# A nanobody against a Burkholderiaceae Fe-S protein

The starting design is a 117-residue nanobody that sits across a cysteine-containing loop and a neighboring basic helix of its target, an Fe-S protein from Burkholderiaceae. All structures and binding effects described here come from prediction, and none is measured.

Target: MTTTQDLQQDKETPLDLAFTIERAKTQEPIGSPCTNVCKLDPDSGLCRGCYRSREEIKTFRSLDDAAKRALFDELLARRAANAASAKPRL

Starting nanobody: QVQLVESGGGLVQAGGSLRLSCAASGISLDDAMSAWYRQDPGKQRALVARIHIDDDIVYDDSVKGRFTISRDNAKNTVHLQMNSLKPEDTAVYYCNADSFTYGRDYWGQGTQVTVSS

Predicted structure:
Amino acid sequence: MTTTQDLQQDKETPLDLAFTIERAKTQEPIGSPCTNVCKLDPDSGLCRGCYRSREEIKTFRSLDDAAKRALFDELLARRAANAASAKPRL
Amino acid sequence: QVQLVESGGGLVQAGGSLRLSCAASGISLDDAMSAWYRQDPGKQRALVARIHIDDDIVYDDSVKGRFTISRDNAKNTVHLQMNSLKPEDTAVYYCNADSFTYGRDYWGQGTQVTVSS
């Protein structure tokens, strides 16, 4: 019997997006904003943790630092917009 | 049907090297976070190395500078190059793929690595 869903976990706790963005900015080149939640939200088409689309994830490494910084600002805006419209929370 | 098949484990003397390989079918690793985990008896699996879809790489502190994770999207494989092996690296190593699109974890059956002093 295999249980692929509720596998006892990996030790990686979800991280806050603002934290991972600030951490990413301390790296050279600028690092990933991954929050350890790398799963598609089918309603929005965005990652549930970092709010990137699949294309944004796949192309992230090819961005220069200015483009990465601009994306980070957009990710935080997406999160804020999502919080303002969410109701009720699960 | 998704399948992850590990290979490359075995017995090696301390200071030696092994290269673990994981071949995936039924999913594309360019749409997954790929990782190697280790498990000691009676313990939970612990992350050794992970490569994100965006190519960000994380290593456990104990293996930094000695192990290298890589992904070959054309061959749909992920690898762990293990250099300067120590007896404490002895464990069962599991390939893991966490599908972005399918939202599911997939695991190989594990491969034993044994490092003798």

Numbering is sequential along each chain, with no antibody scheme. The binder's Asp30, Asp31, Asp54, Asp55 and Asp98 form salt bridges with the target's Lys58, Arg54, Arg52, Arg61 and Lys39, respectively. In CDR3, Phe100 lies among target Cys38, Lys39, Leu40, Cys47, Arg54 and Ile57, and its backbone hydrogen-bonds to that of Leu40.

Each mutant is made from the running best and compared with it.

## CDR1 and CDR2 along the cysteine loop

Q: What do M33K in CDR1 and I53L in CDR2 do together?

A: The calculation favors this mutant, which becomes the running best. Met33 only grazes target Cys34 and Cys38, whereas Lys33 lies against Cys38 and hydrogen-bonds to Asn36, including its backbone. Leu53 keeps isoleucine's contact with target Ile57. As the binder repositions, its Asp60 gains a salt bridge to target Lys11 and its Arg50 loses one to target Glu12. Lysine's hydrogen bonds are a plausible benefit, but neither substitution is tested alone.

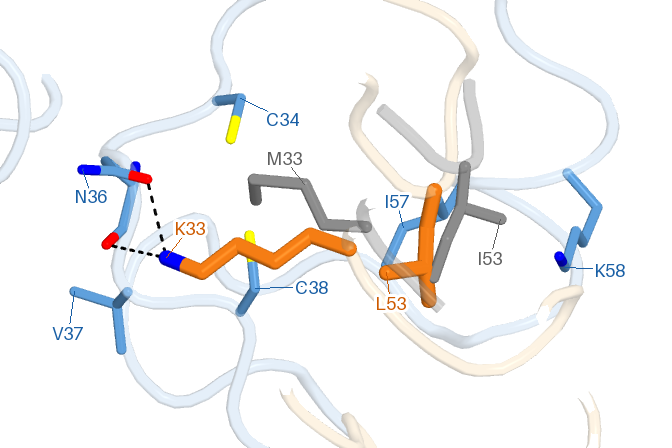
M33K and I53L near target Asn36, Cys38 and Ile57, with old side chains gray, new ones orange and target residues blue. In every panel, a dashed line is a polar contact in that particular model; the discussion ignores those that don't recur across predictions.

Q: How does L53F fare alongside F100T in CDR3?

A: It is strongly disfavored, and no reliable binding arrangement is predicted. Leu53 and Phe100 both touch target Ile57 in the running best. Threonine probably cannot cover the ring's broad patch, though extra bulk at 53 could also be responsible.

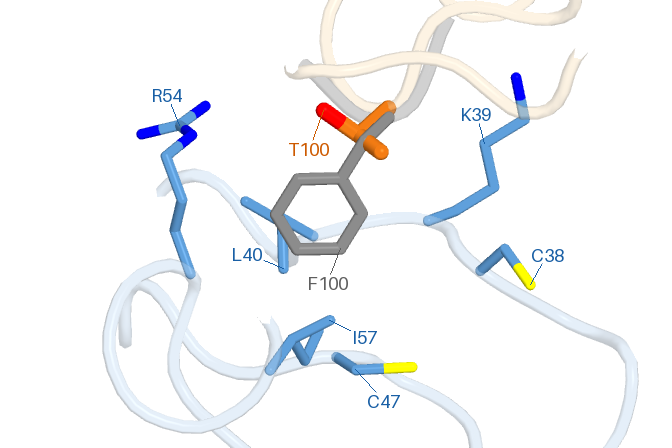
F100T beside target Cys38, Leu40, Cys47 and Ile57.

Q: What happens with D54A in CDR2?

A: The calculation strongly disfavors it and cannot place the binder with confidence. Asp54 hydrogen-bonds to target Ser32, pairs with Arg52 and rests against Ile57. Alanine's methyl group can supply neither polar interaction.

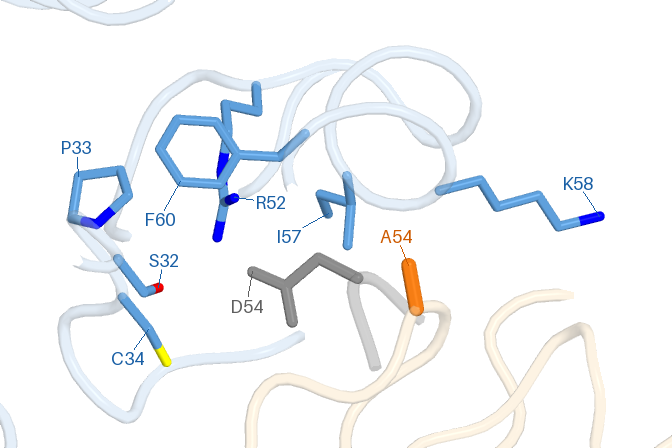
D54A near target Ser32, Arg52 and Ile57.

Q: And D54Q?

A: This mutant is also heavily disfavored, with no dependable pose. Glutamine can hydrogen-bond, but it is longer and neutral, which suggests that the site by target Ser32 and Arg52 needs aspartate's charge, its short reach, or both.

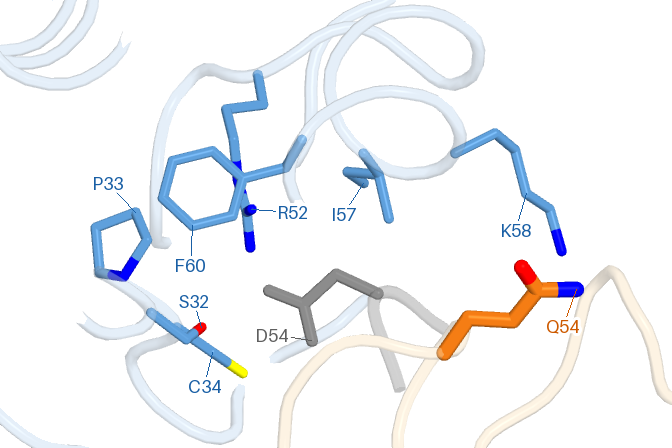
D54Q laid onto the earlier design's pose, near target Ser32 and Arg52.

Q: What comes of K33M with D56G in CDR2?

A: The pair is disfavored. Methionine touches target Asn36 and Cys38 but loses lysine's hydrogen bonds, while Gly56 only brushes target Ser32, where aspartate sits snugly. The binder moves, and the earlier exchange of salt bridges reverses. This fits a useful role for Lys33, although glycine may share the cost.

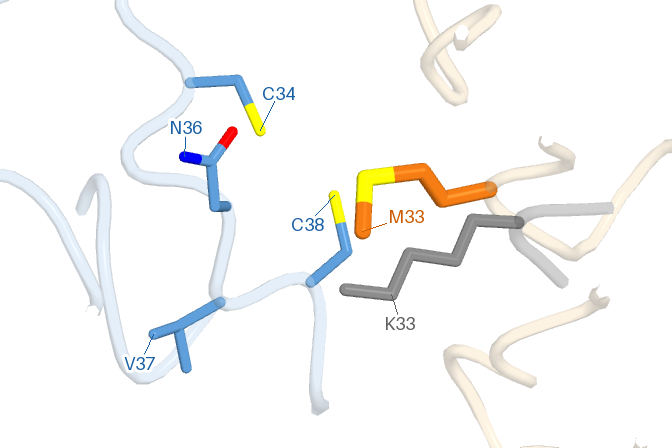
K33M next to target Asn36 and Cys38.

## The interface rim and CDR3

Q: What does Y59Q do at the end of CDR2?

A: The calculation is essentially indifferent, so the running best stays. Neither side chain touches the target consistently, which may explain the tolerance. Elsewhere, binder Asp31 settles against target Arg54, while binder Tyr37 and Asp60 lose their links to target Glu12 and Lys11.

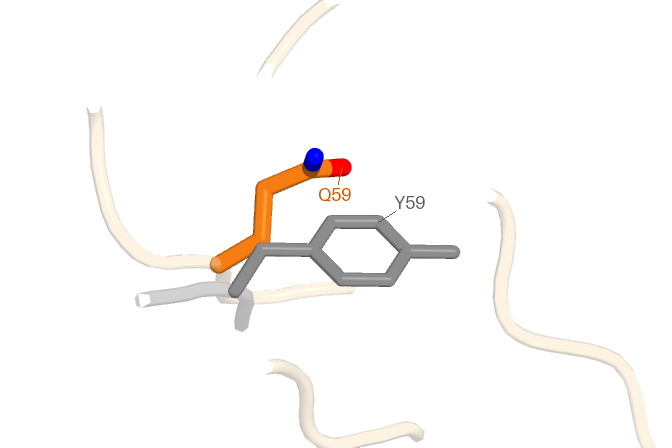
Y59Q, with no target residue close enough to draw.

Q: How about two leucines, D30L in CDR1 and S99L in CDR3?

A: This mutant is disfavored. Leu30 retains the backbone hydrogen bond to target Lys58, and Leu99 makes one to target Lys39, which serine hardly reaches. However, binder Leu53 leaves target Ile57, and binder Thr101 loses its hydrogen bond to target Arg54. Removing an acid beside a basic helix may also hurt.

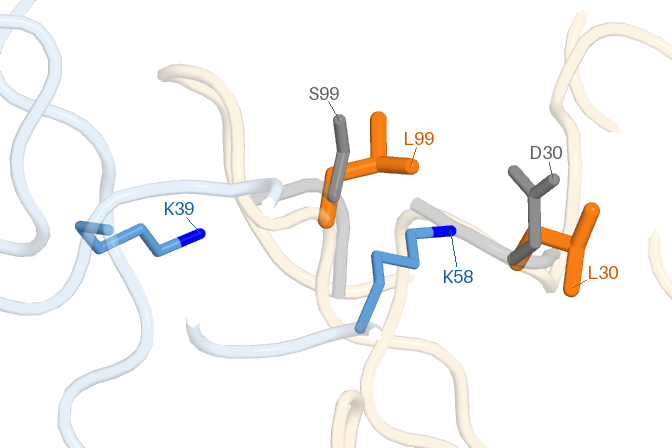
S99L and D30L with target Lys39 and Lys58.

Q: What is the effect of Y59N plus F100Y?

A: The calculation disfavors the combination. Position 59 stays out of contact. Tyr100 keeps the backbone bond to target Leu40 and touches Cys38 and Ile57, but loses Lys39, Cys47 and Arg54. Binder Lys33 and Thr101 also each give up hydrogen bonding, despite gains elsewhere. The hydroxyl may suit this patch poorly, though its effect is not isolated.

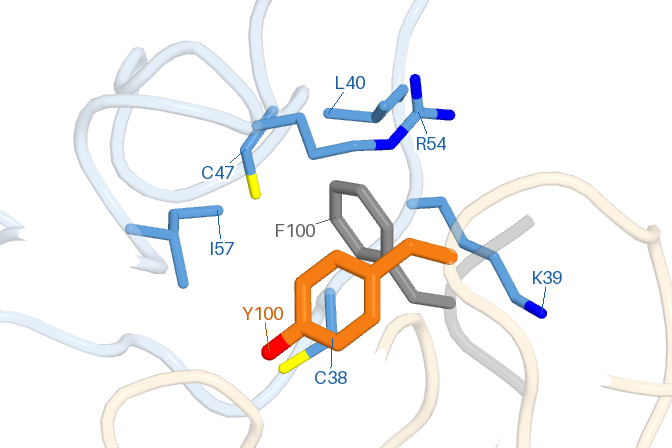
F100Y among target Cys38, Leu40, Cys47 and Ile57.

Q: What if D54P accompanies F100L?

A: The mutant is strongly disfavored, and its placement is uncertain. Proline removes the carboxylate facing target Arg52 and constrains the backbone, while leucine offers target Leu40 and Ile57 less surface than a ring. Replacing Asp54 alone is already costly, so this says little about Leu100.

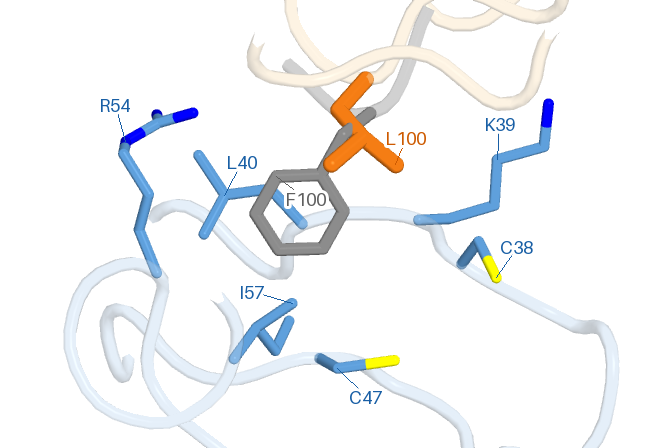
F100L laid onto the earlier design's pose, near target Leu40 and Ile57.

Q: How do the acidic substitutions D54E and S99D fare?

A: They are disfavored by a wide margin, again without a trustworthy pose. Glutamate preserves the charge but may be too long to engage target Ser32 and Arg52 together. Asp99 is another possible cause, since it adds a charge beside the binder's own Asp98.

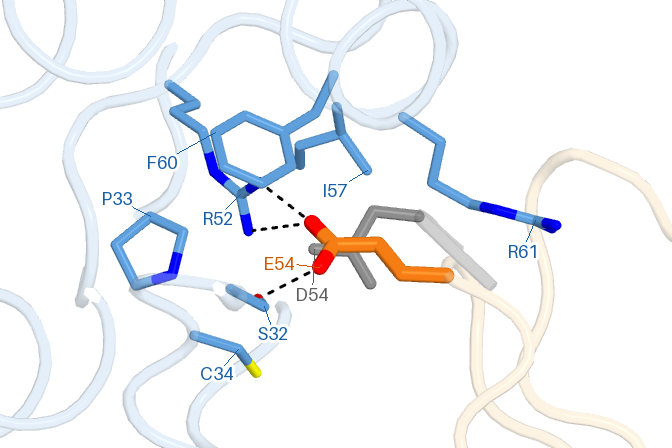
D54E near target Ser32, Arg52 and Ile57.

Q: What does Y102E do in CDR3?

A: It is favored and becomes the running best, carrying Lys33 and Leu53 along. Neither tyrosine nor glutamate makes lasting contact here, and the only gain is a backbone hydrogen bond from binder Leu53 to target Lys58. The contacts do not really explain the result, though added negative charge may suit this basic surface.

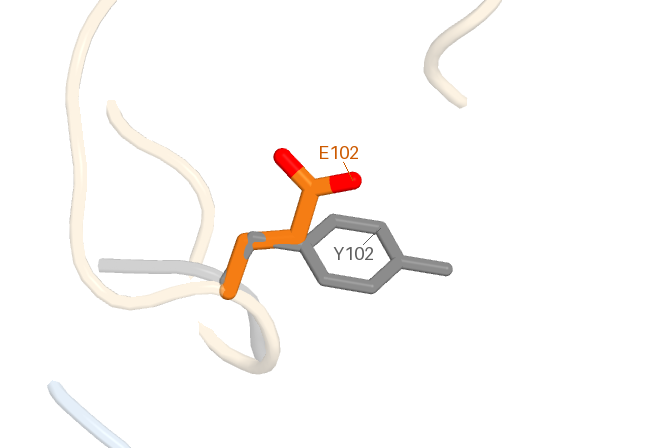
Y102E, with no target residue within drawing range.

## The CDR2 strands and the patch around target Leu40

Q: What follows from R50K and D56E, both in CDR2?

A: The calculation disfavors them, although each conserves charge. Lys50 keeps arginine's hydrogen bond to target Asn36 and adds a salt bridge to Glu12, and Glu56 still touches target Ser32. Binder Lys33, however, loses its hold on target Asn36 and Cys38, which may outweigh new contacts at the periphery.

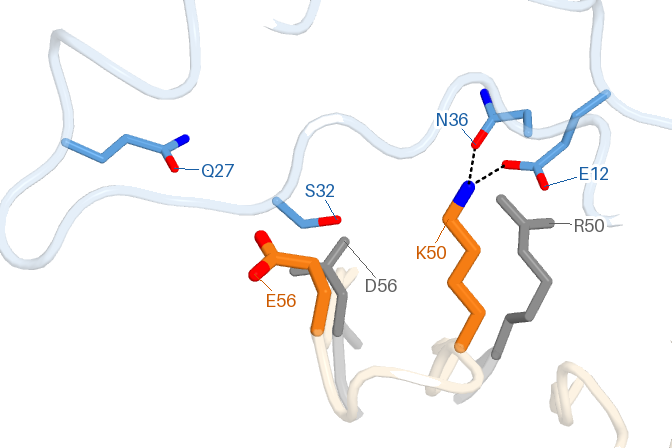
R50K and D56E near target Glu12, Ser32 and Asn36.

Q: How does S34D in CDR1 combine with F100W?

A: This mutant is favored, and both substitutions join the running best. Position 34 makes no persistent contact before or after. Trp100 keeps phenylalanine's contacts except target Cys38, and binder Ser99 and Glu102 gain backbone hydrogen bonds to target Lys39. Meanwhile, binder Arg50 releases target Asn36 and Leu53 leaves target Ile57. The larger ring may seat CDR3 better, but the added acid could also contribute.

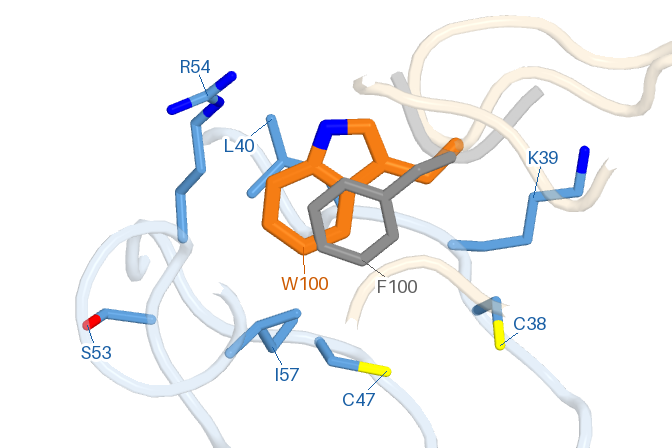
F100W among target Lys39, Leu40, Cys47, Arg54 and Ile57.

## CDR1 and CDR2 between the helices

Q: What happens when D31S in CDR1 is paired with D56E?

A: The pair is strongly disfavored. Ser31 makes a hydrogen bond to target Arg54 in place of a salt bridge, Glu56 stays against target Ser32, and binder Tyr37 loses target Glu12. The missing charge is a likely cost, but Glu56 appears only in disfavored mutants and cannot be cleared.

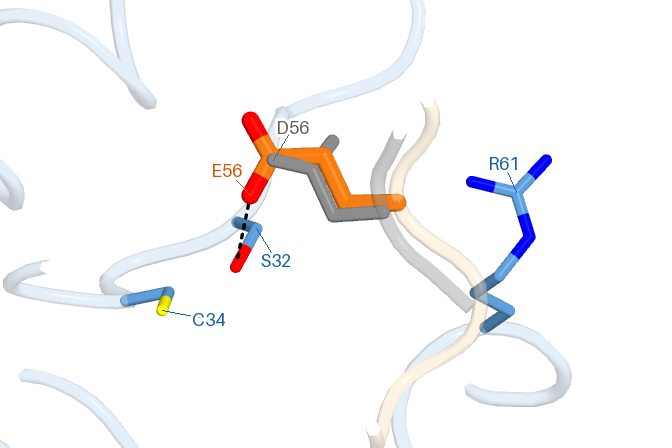
D56E near target Ser32, Cys34 and Arg61.

Q: What about K33H with R50S?

A: The calculation disfavors this mutant. Both new residues hydrogen-bond to target Glu12, while binder Tyr37 stops doing so. Gone are Lys33's contacts with target Asn36 and Cys38, along with Arg50's salt bridge to Glu12 and bond to the Lys11 backbone. Shorter, largely neutral side chains seem unable to span both regions.

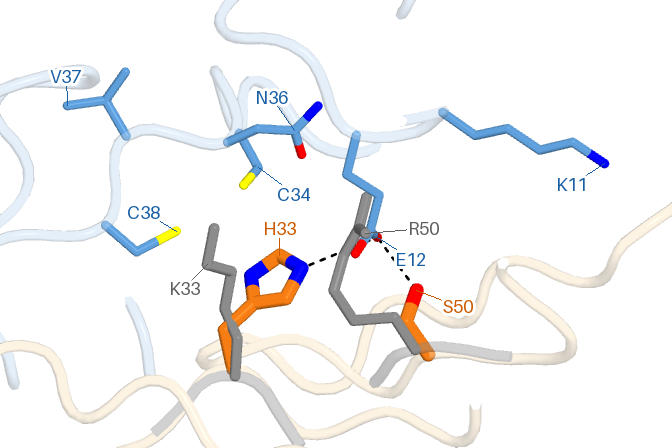
K33H and R50S near target Lys11, Glu12 and Asn36.

Q: How do the CDR2 neighbors H52L and L53R fare?

A: They are heavily disfavored. His52 lies against target Cys34 and Asn36, whereas Leu52 has no stable partner. Arg53 reaches target Cys38 and Ile57 but brings its positive charge near target Arg52, a likely repulsion. The binder shifts, and its Lys33 loses the hydrogen bonds to target Asn36.

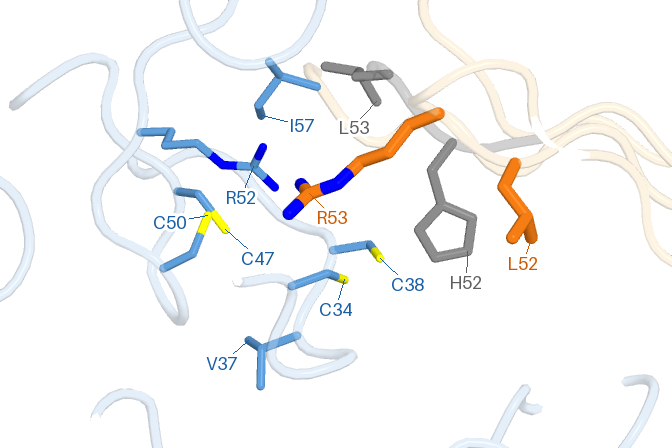
L53R and H52L near target Cys34, Cys38, Arg52 and Ile57.

Q: What does L53N do alone?

A: The calculation strongly disfavors it. The backbone bond to target Lys58 survives, but binder Trp100 loses target Lys39 and Cys47, and binder Asp55 draws away from target Arg61. Leucine may help seat the surrounding loops in a way that polar asparagine cannot.

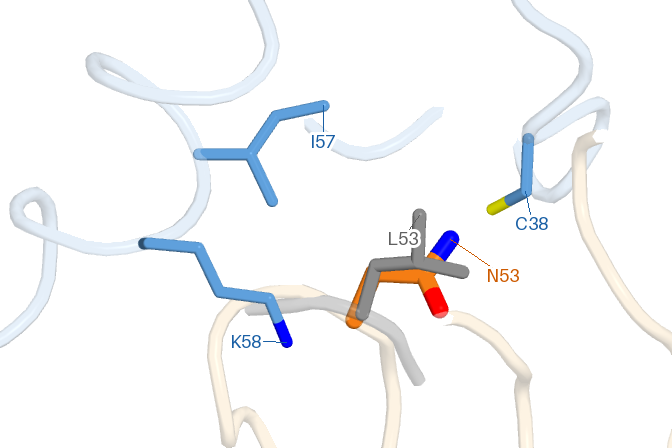
L53N near target Cys38, Ile57 and Lys58.

## What this target wants

The best design overall carries M33K, S34D, I53L, F100W and Y102E. The calculation strongly favors it over the start and models its interface with confidence.

Final nanobody: QVQLVESGGGLVQAGGSLRLSCAASGISLDDAKDAWYRQDPGKQRALVARIHLDDDIVYDDSVKGRFTISRDNAKNTVHLQMNSLKPEDTAVYYCNADSWTEGRDYWGQGTQVTVSS

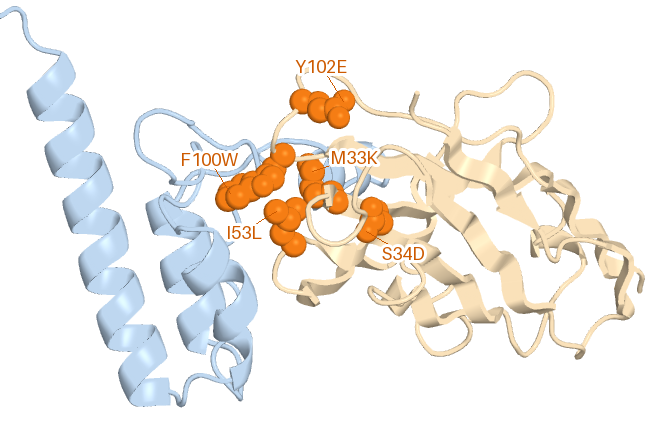
The final complex, with the target pale blue, the binder pale orange and side chains that differ from the start as orange spheres.

The predictions favor an acidic binder face against the target's arginines and lysines. Binder Asp54, at target Ser32 and Arg52, is the clearest requirement, while Asp30, Asp31 and Asp98 supply further salt bridges. Glutamate at 102 is favored for less obvious reasons.

They also favor leucine at binder position 53 and, on evidence from paired substitutions, a large aromatic ring without a hydroxyl at 100, against target Leu40, Cys47 and Ile57. The same qualification applies to Lys33 and His52 at target Asn36, and to Arg50 facing target Glu12. Position 59 tolerates glutamine.

The calculations argue against replacing Asp54, making position 53 polar or positive, shrinking position 100, stripping acids from CDR1, or altering Asp56. Whether any of these designs really binds remains unknown.